Mutations in a minibinder against a HicB family protein

The binder covers a surface made of a β-strand, its neighbouring loops and one side of a helix, where nonpolar side chains lie among charged ones. The target is a Lachnospira protein of the HicB family, annotated as a predicted nuclease of the RNase H fold, and the sequence shown may be one domain of it. All structures and changes in binding described here are computed, and none has been checked by experiment.

Target: MKSVDYYNDLPYKVRIIPNKTKDTFTVAYPELPEVISEGKTIEEALNKAKKAKYEWLSLAVKNGTKIVEPD

Starting binder, 91 residues: MITSEEVEELLDKYDLAYIIAQSENKVGIVNGFLEAIDYAIEEGIPVEKVAKGIIDFVKETIDASKLSPEKKEKFLKKYEEFKKEIEKLLQ

The two are predicted to dock like this:
């Protein structure tokens, strides 16, 4: 069984989206669709997304949920 | 106007792609920045905040690396040249 750290280090695609109508940025992992965050700076949004990714992966490993791996 | 191709070329020119490639998840993040530059250009969104984001990310990556202080200083010098070139392209 693979660990959370194994999945956390994989090169999941990261999508950084400057919002056109708000002064904010969205960061998402398209291969981990539950993981999406927003922040006033890219740094803020990215840090939130990294934390959410780790938490989602931790729960998925604990519960035996299937985790998609990036190509 | 700055392009994602120019940013990628500058990362290679200053050996900063090497430092980033030491972690596979950081490669994914850099690709996200490159795509965000393309998106900002296509949508007519000011690219400066995206460019600042990648400048900060490269610095953070060097700072957090496990390189010796001598190697960190060498890469920080390369980082400063990279930053100057990015800022020049933003003018």
């Amino acid at each position: 069984m693979k660990s959370v750290d194994y999945y956390n280090d994989l090169p999941y695609k990261v999508r950084i989206i400057p919002n056109k109508t708000k002064d904010t940025f969205t960061v998402a992992y398209p291969e981990l669709p539950e993981v999406i965050s927003e922040g006033k700076t890219i740094e803020e949004a990215l840090n939130k997304a990294k934390k959410a990714k780790y938490e989602w992966l931790s729960l998925a490993v604990k519960n035996g949920t299937k985790i998609v791996e990036p190509d | 106007m700055i392009t994602s191709e120019e940013v990628e070329e500058l990362l290679d020119k200053y050996d900063l792609a090497y430092i980033i490639a030491q972690s596979e998840n950081k490669v994914g993040i850099v690709n996200g920045f490159l795509e965000a530059i393309d998106y900002a250009i296509e949508e007519g969104i000011p690219v400066e905040k995206v460019a600042k984001g990648i400048i900060d990310f490269v610095k953070e990556t060097i700072d957090a690396s496990k390189l010796s202080p001598e190697k960190k200083e060498k890469f920080l010098k390369k980082y400063e040249e990279f930053k100057k070139e990015i800022e020049k392209l933003l003018q």

At the start, the binder's third helix lies along target strand residues I16 to P18. The loop before it meets target D9 and P11, while the following loop and fourth helix reach target K20, D23, F25 and I42. Mutations always refer to the binder, and each design is compared with the working design, the best so far.

The first design, A36→W, E43→Q and K49→F, ranks far worse and cannot be placed reliably on the target. Binder A36 originally rests against target I16, while E43 and K49 form salt bridges with target K20 and D23. Crowding by tryptophan and the loss of both charges are plausible causes.

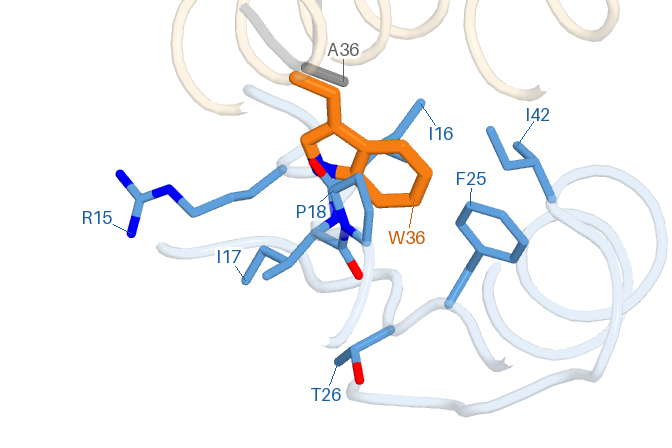
A36→W laid onto the earlier pose near target I16, I17 and P18, with the old side chain gray, the new one orange and target residues blue. Each close-up shows one of several predicted models, with close polar atoms joined by dashes; the description keeps to bonds found in a majority of the models.

With N25→H, I29→Y and A36→D, computed binding falls sharply, again leaving the pose uncertain. Binder N25 had a backbone hydrogen bond with target D9, and I29 touched target L46. Aspartate at 36 would put a charge against nonpolar target I16, so this position may need to be both small and uncharged.

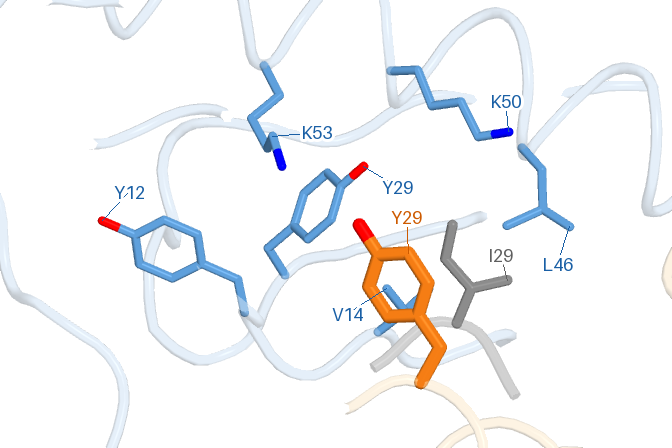
I29→Y with target Y12, V14, L46 and K50.

The combination E24→V, G53→A and A64→S ranks better and becomes the working design. The binder shifts, and residue 24 leaves target P11 to graze L46 and K50. In the fourth helix, the new methyl group of A53 meets target F25 and I42, while S64 makes no lasting contact. Binder V50 moves from target I42 to P18, I29 loses its hold on target L46, and F57 gains target I42 and E43. The added nonpolar contact may explain the gain.

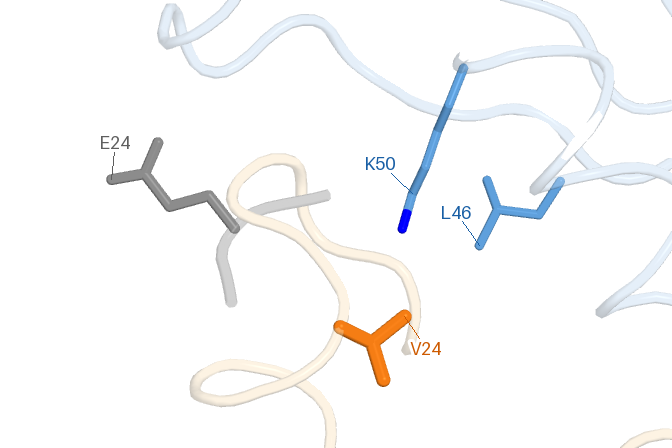
E24→V near target L46 and K50, with the old binder laid onto the new pose.

Computed binding goes up with K26→V, V27→P, F33→L and K49→R, and all four are carried forward. In the binder loop, V26 settles against target V14, L46 and K50, while P27 retains only P11 of valine's partners. L33 covers target I16 and I42 as phenylalanine did. K49 had only brushed the target, whereas arginine pairs with target D23 and donates hydrogen bonds to the backbone of N19, K22 and T24. Both the valine and the arginine are plausible contributors.

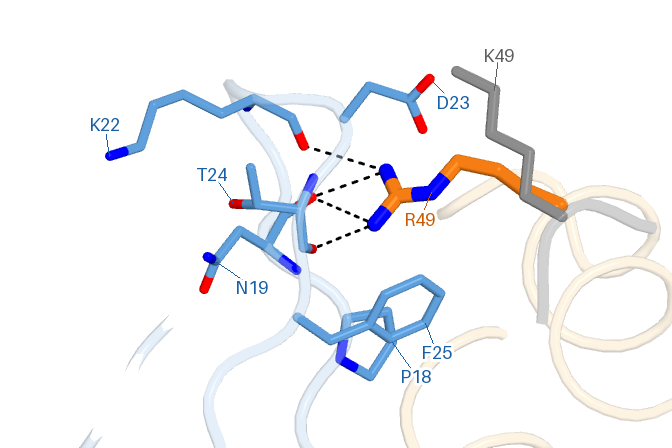
K49→R with target N19, K22, D23 and T24.

V24→N, G32→F and E60→K leave the ranking about the same and are not kept. Residue 24 still bonds to target K50 through its backbone, and F32 spreads over target K13, V14 and I16. K60 removes a like-charge pairing with target E43, but binder V26 loses target K50. These changes may be minor or may cancel.

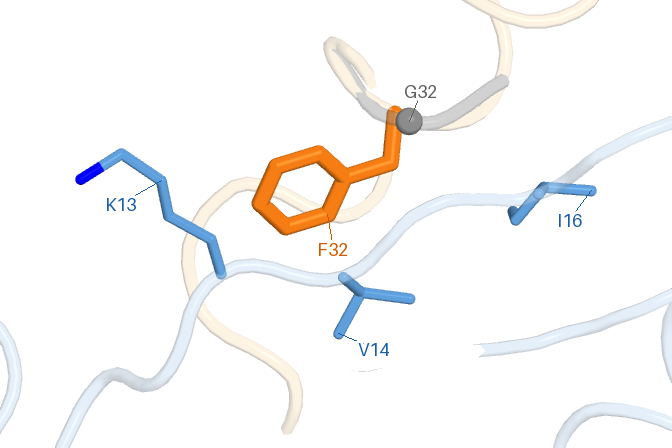
G32→F with target K13, V14 and I16.

The pair E43→Y and V50→W ranks worse. Tyrosine lies against target K20 without the earlier backbone hydrogen bond, and tryptophan loses valine's contact with target P18. Binder I45 and R49 also give up some of their hold on the target's K20 loop, suggesting that the larger rings disturb the fit there.

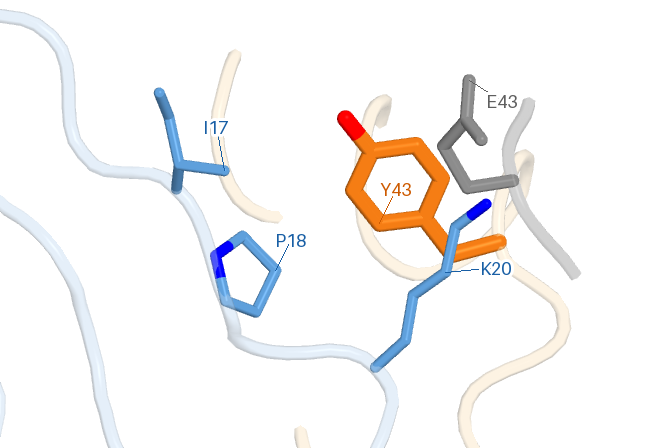
E43→Y with target I17, P18 and K20.

Computed binding drops steeply with V26→D, I45→Y, R49→T and A53→L. D26 trades nonpolar contact with target V14, L46 and K50 for a hydrogen bond to target Y29. Y45 adds a bond to the target K20 backbone, but T49 no longer engages the target and L53 loses target I42. The new polar bonds apparently cannot offset these losses.

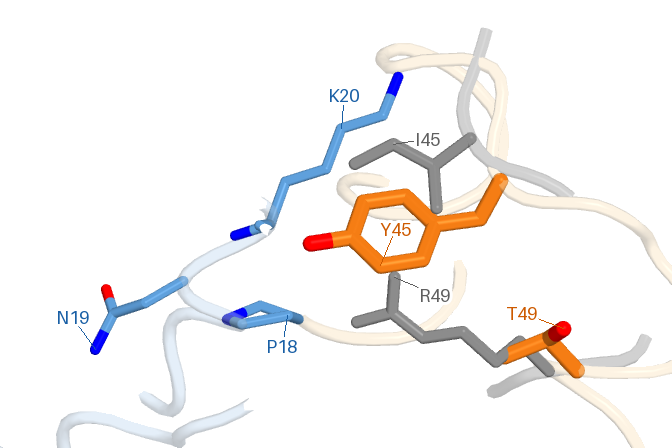
I45→Y and R49→T near target P18, N19 and K20, with the old binder laid onto the new pose.

Y39→F with I45→W ranks far worse. Both residues touch more of the target, F39 adding R15 and I16, and W45 adding N19. However, binder R49 loses its hydrogen bonds to the target backbone. The bulky tryptophan may disturb that loop's fit, although the missing tyrosine hydroxyl could also matter.

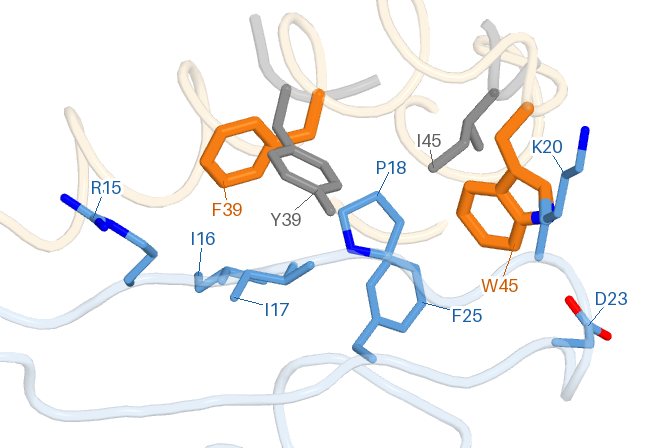
I45→W and Y39→F with target R15 to P18 and K20.

For V24→E and R49→K, computed binding is essentially unchanged, and the working design stays. E24 gains a salt bridge with target K50 but approaches the like charge of target E43. K49 keeps the salt bridge with target D23 and the backbone bonds to N19 and K22, so lysine can do much of arginine's job in this pose.

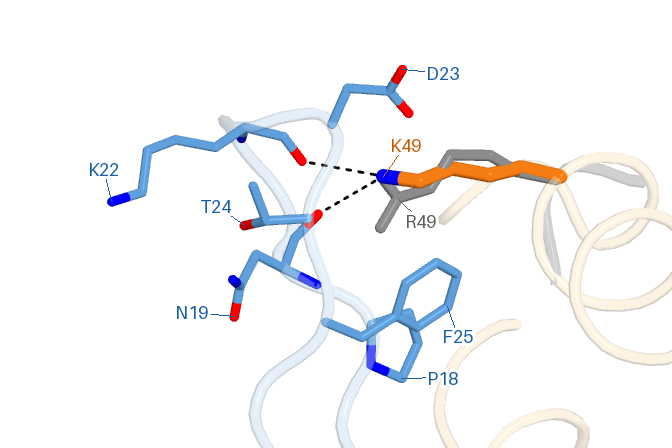
R49→K with target N19, K22, D23 and T24.

A21→R with G32→A ranks better and forms the new working design. Residue 21, in the second helix, has no steady target contact before or after. A32 rests on target V14 and I16, which glycine hardly reached. Alanine also favors a helix more than glycine does, making it the likelier contributor, though it is not tested alone.

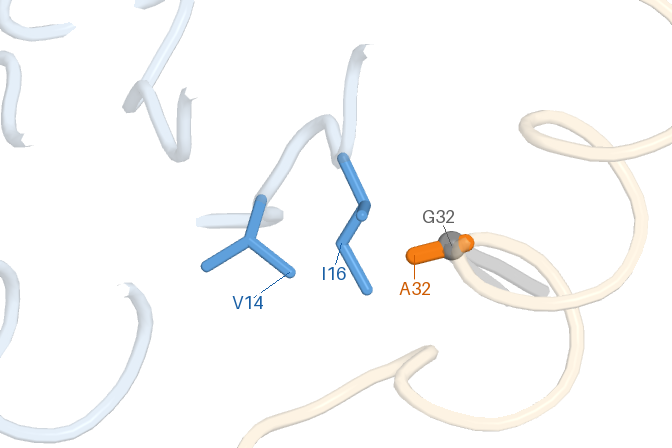
G32→A with target V14 and I16.

Computed binding goes down with V26→Y and L33→Y. Y26 gains a hydrogen bond to target N47 but leaves V14. Y33 keeps target I16 and I42, yet binder A53 loses target F25 and F57 loses target I42. The tyrosines may be wedging the nonpolar surfaces apart.

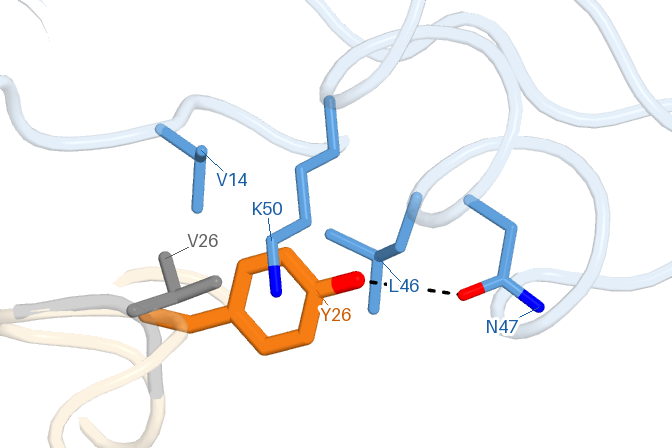
V26→Y with target V14, L46, N47 and K50.

A design with R49→H, V50→F and A53→M ranks far worse. H49 hydrogen-bonds to target D23 but no longer to the loop backbone. F50 loses target P18, as tryptophan did, and M53 exchanges target I42 for P18. This stretch of the fourth helix seems to have little room for added bulk.

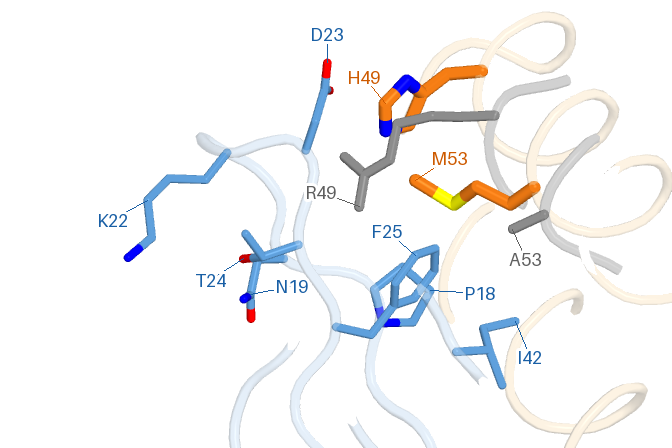
R49→H and A53→M with target P18, D23, F25 and I42.

I29→D, A32→L and I45→L bring a large fall in computed binding. The leucines keep their predecessors' partners, D29 gives up faint contacts with target I16 and L46, and binder L33 loses target I16. A charge beside this nonpolar patch may be costly, but the contacts do not fully explain so large a drop.

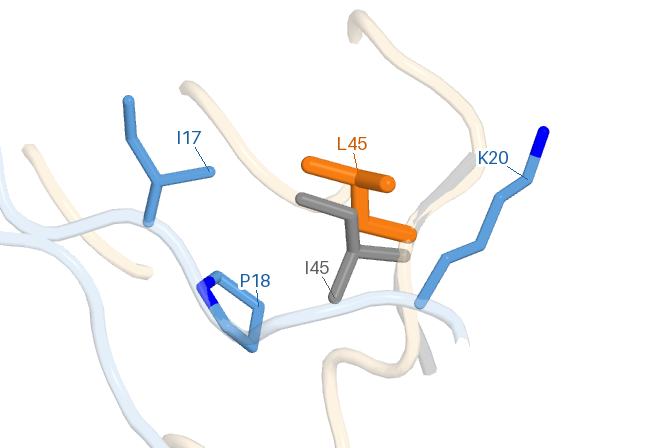
I45→L near target I17, P18 and K20, with the old binder laid onto the new pose.

The set E43→P, F57→T and E60→L ranks worse. P43 retains a backbone bond to target K20 but cannot form glutamate's salt bridge. T57 only grazes target I42, where phenylalanine covered I42, E43 and L46. L60 removes the like-charge pairing with target E43, which seems too little to compensate.

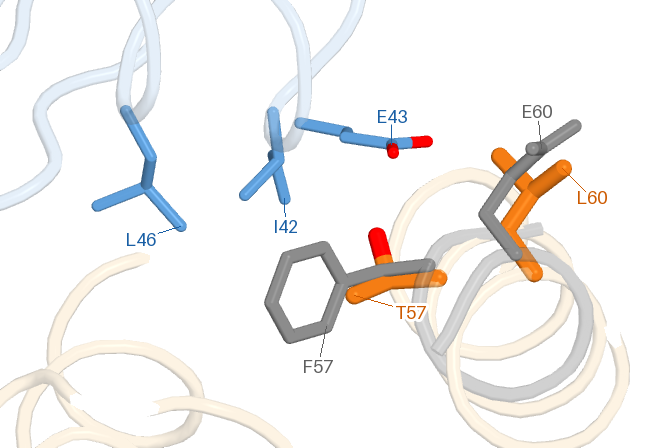
F57→T and E60→L with target I42, E43 and L46.

I20→L, N25→G, P69→E and E73→K make no appreciable difference to computed binding and are set aside. Binder N25 had only a marginal contact with target K50, and the other positions make no steady contact in either form, consistent with the flat result.

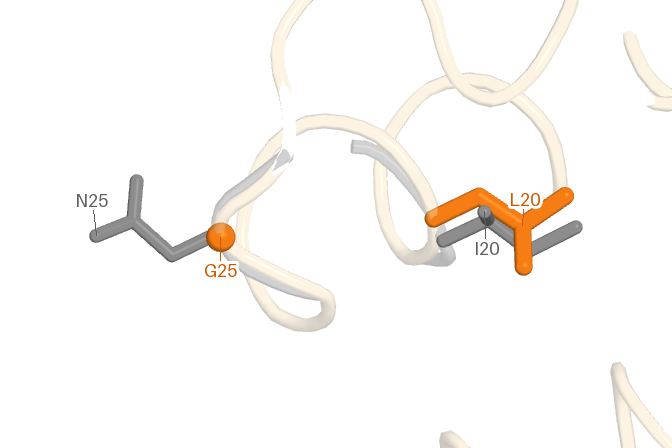
N25→G and I20→L, with no target residue close enough to be drawn.

With A40→F, R49→L and A53→H, the design ranks far worse. F40 reaches target P18 and F25, but L49 cannot make arginine's polar bonds. H53 hydrogen-bonds to target D23 and loses I42, while binder V26 and V50 lose target L46 and P18. Crowding around target F25 is a possible cause.

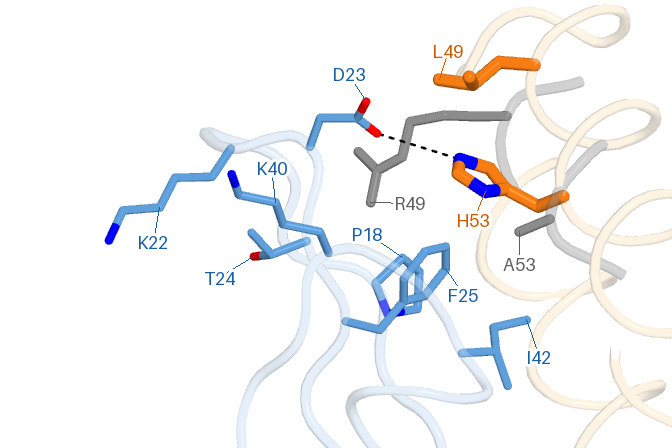
R49→L and A53→H with target P18, D23, F25 and I42.

P27→D and E60→H rank about level with the working design, which is retained. D27 still touches target P11, and H60 still touches target E43. Once more, removing the negative charge at 60 brings no net predicted gain.

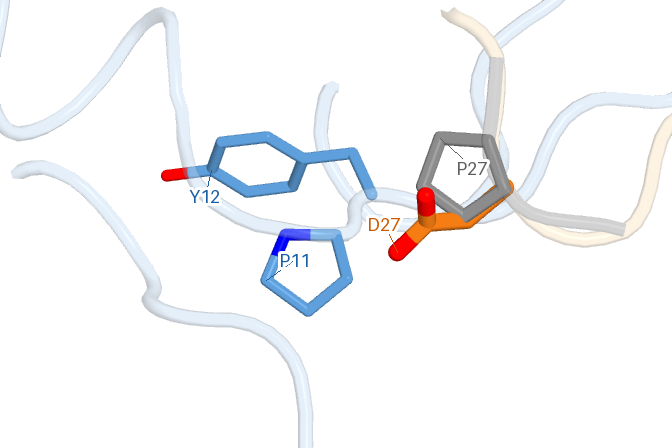
P27→D with target P11 and Y12.

Computed binding holds roughly steady with V24→K and R49→D, and neither is adopted. D49 loses arginine's whole polar network and only skims target F25, while K24 gains a salt bridge with target E43. Either that bridge compensates or the network matters less than it appears, so earlier declines cannot be assigned to position 49 alone.

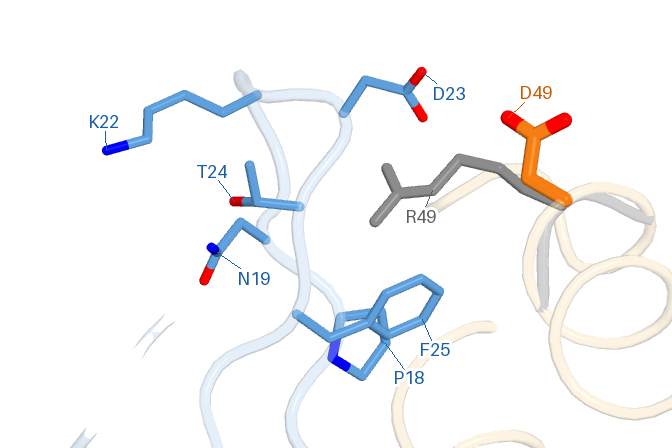
R49→D with target N19, K22, D23, T24 and F25.

A32→I, A53→L and F57→Q rank far worse. I32 keeps target V14 and I16, L53 adds target T41, and Q57 hydrogen-bonds to target E43 but loses L46. Binder P27 and L33 also lose target P11 and I16, suggesting that the larger residues push the helices out of place.

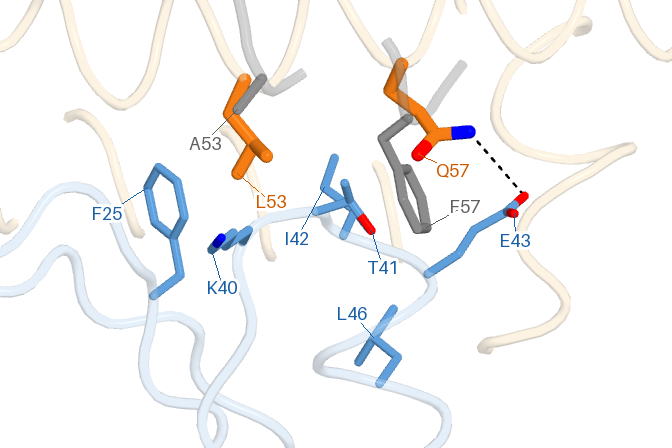
A53→L and F57→Q with target F25, T41, I42, E43 and L46.

The best design overall carries A21→R, E24→V, K26→V, V27→P, G32→A, F33→L, K49→R, G53→A and A64→S. It ranks far better than the start, and its interface is predicted with confidence.

Final binder: MITSEEVEELLDKYDLAYIIRQSVNVPGIVNALLEAIDYAIEEGIPVERVAKAIIDFVKETIDSSKLSPEKKEKFLKKYEEFKKEIEKLLQ

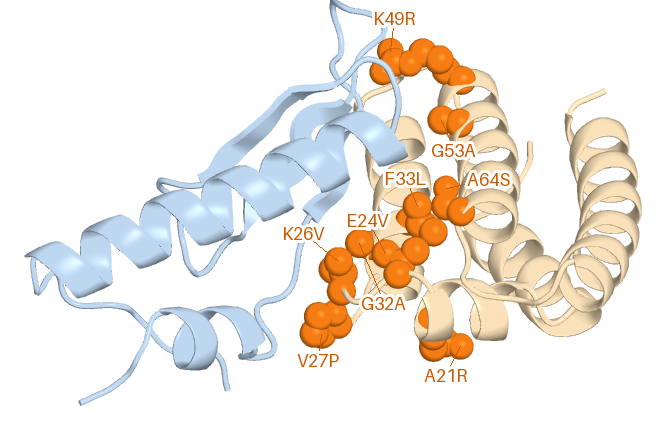
The final complex, with the target pale blue, the binder pale orange and side chains that differ from the start as orange spheres.

The predictions favor a close nonpolar fit over target V14, I16, P18, F25, I42 and L46. Binder positions 32, 36 and 53 suit alanine, although phenylalanine at 32 is tolerated in one combination. Positions 26, 33, 45 and 50 suit valine, leucine, isoleucine and valine respectively, with aromatic rings at 39 and 57. At the rim, binder E43 complements target K20, and arginine or lysine at 49 complements target D23 and the nearby backbone, though that charge is not indispensable. Positions 24, 27 and 60 appear permissive. Because mutations come in groups, these preferences remain inferences. The predictions argue against anything larger than alanine at 53, large rings at 26, 36, 45 or 50, and aspartate at 26, 29 or 36, even where the replacement adds contacts of its own.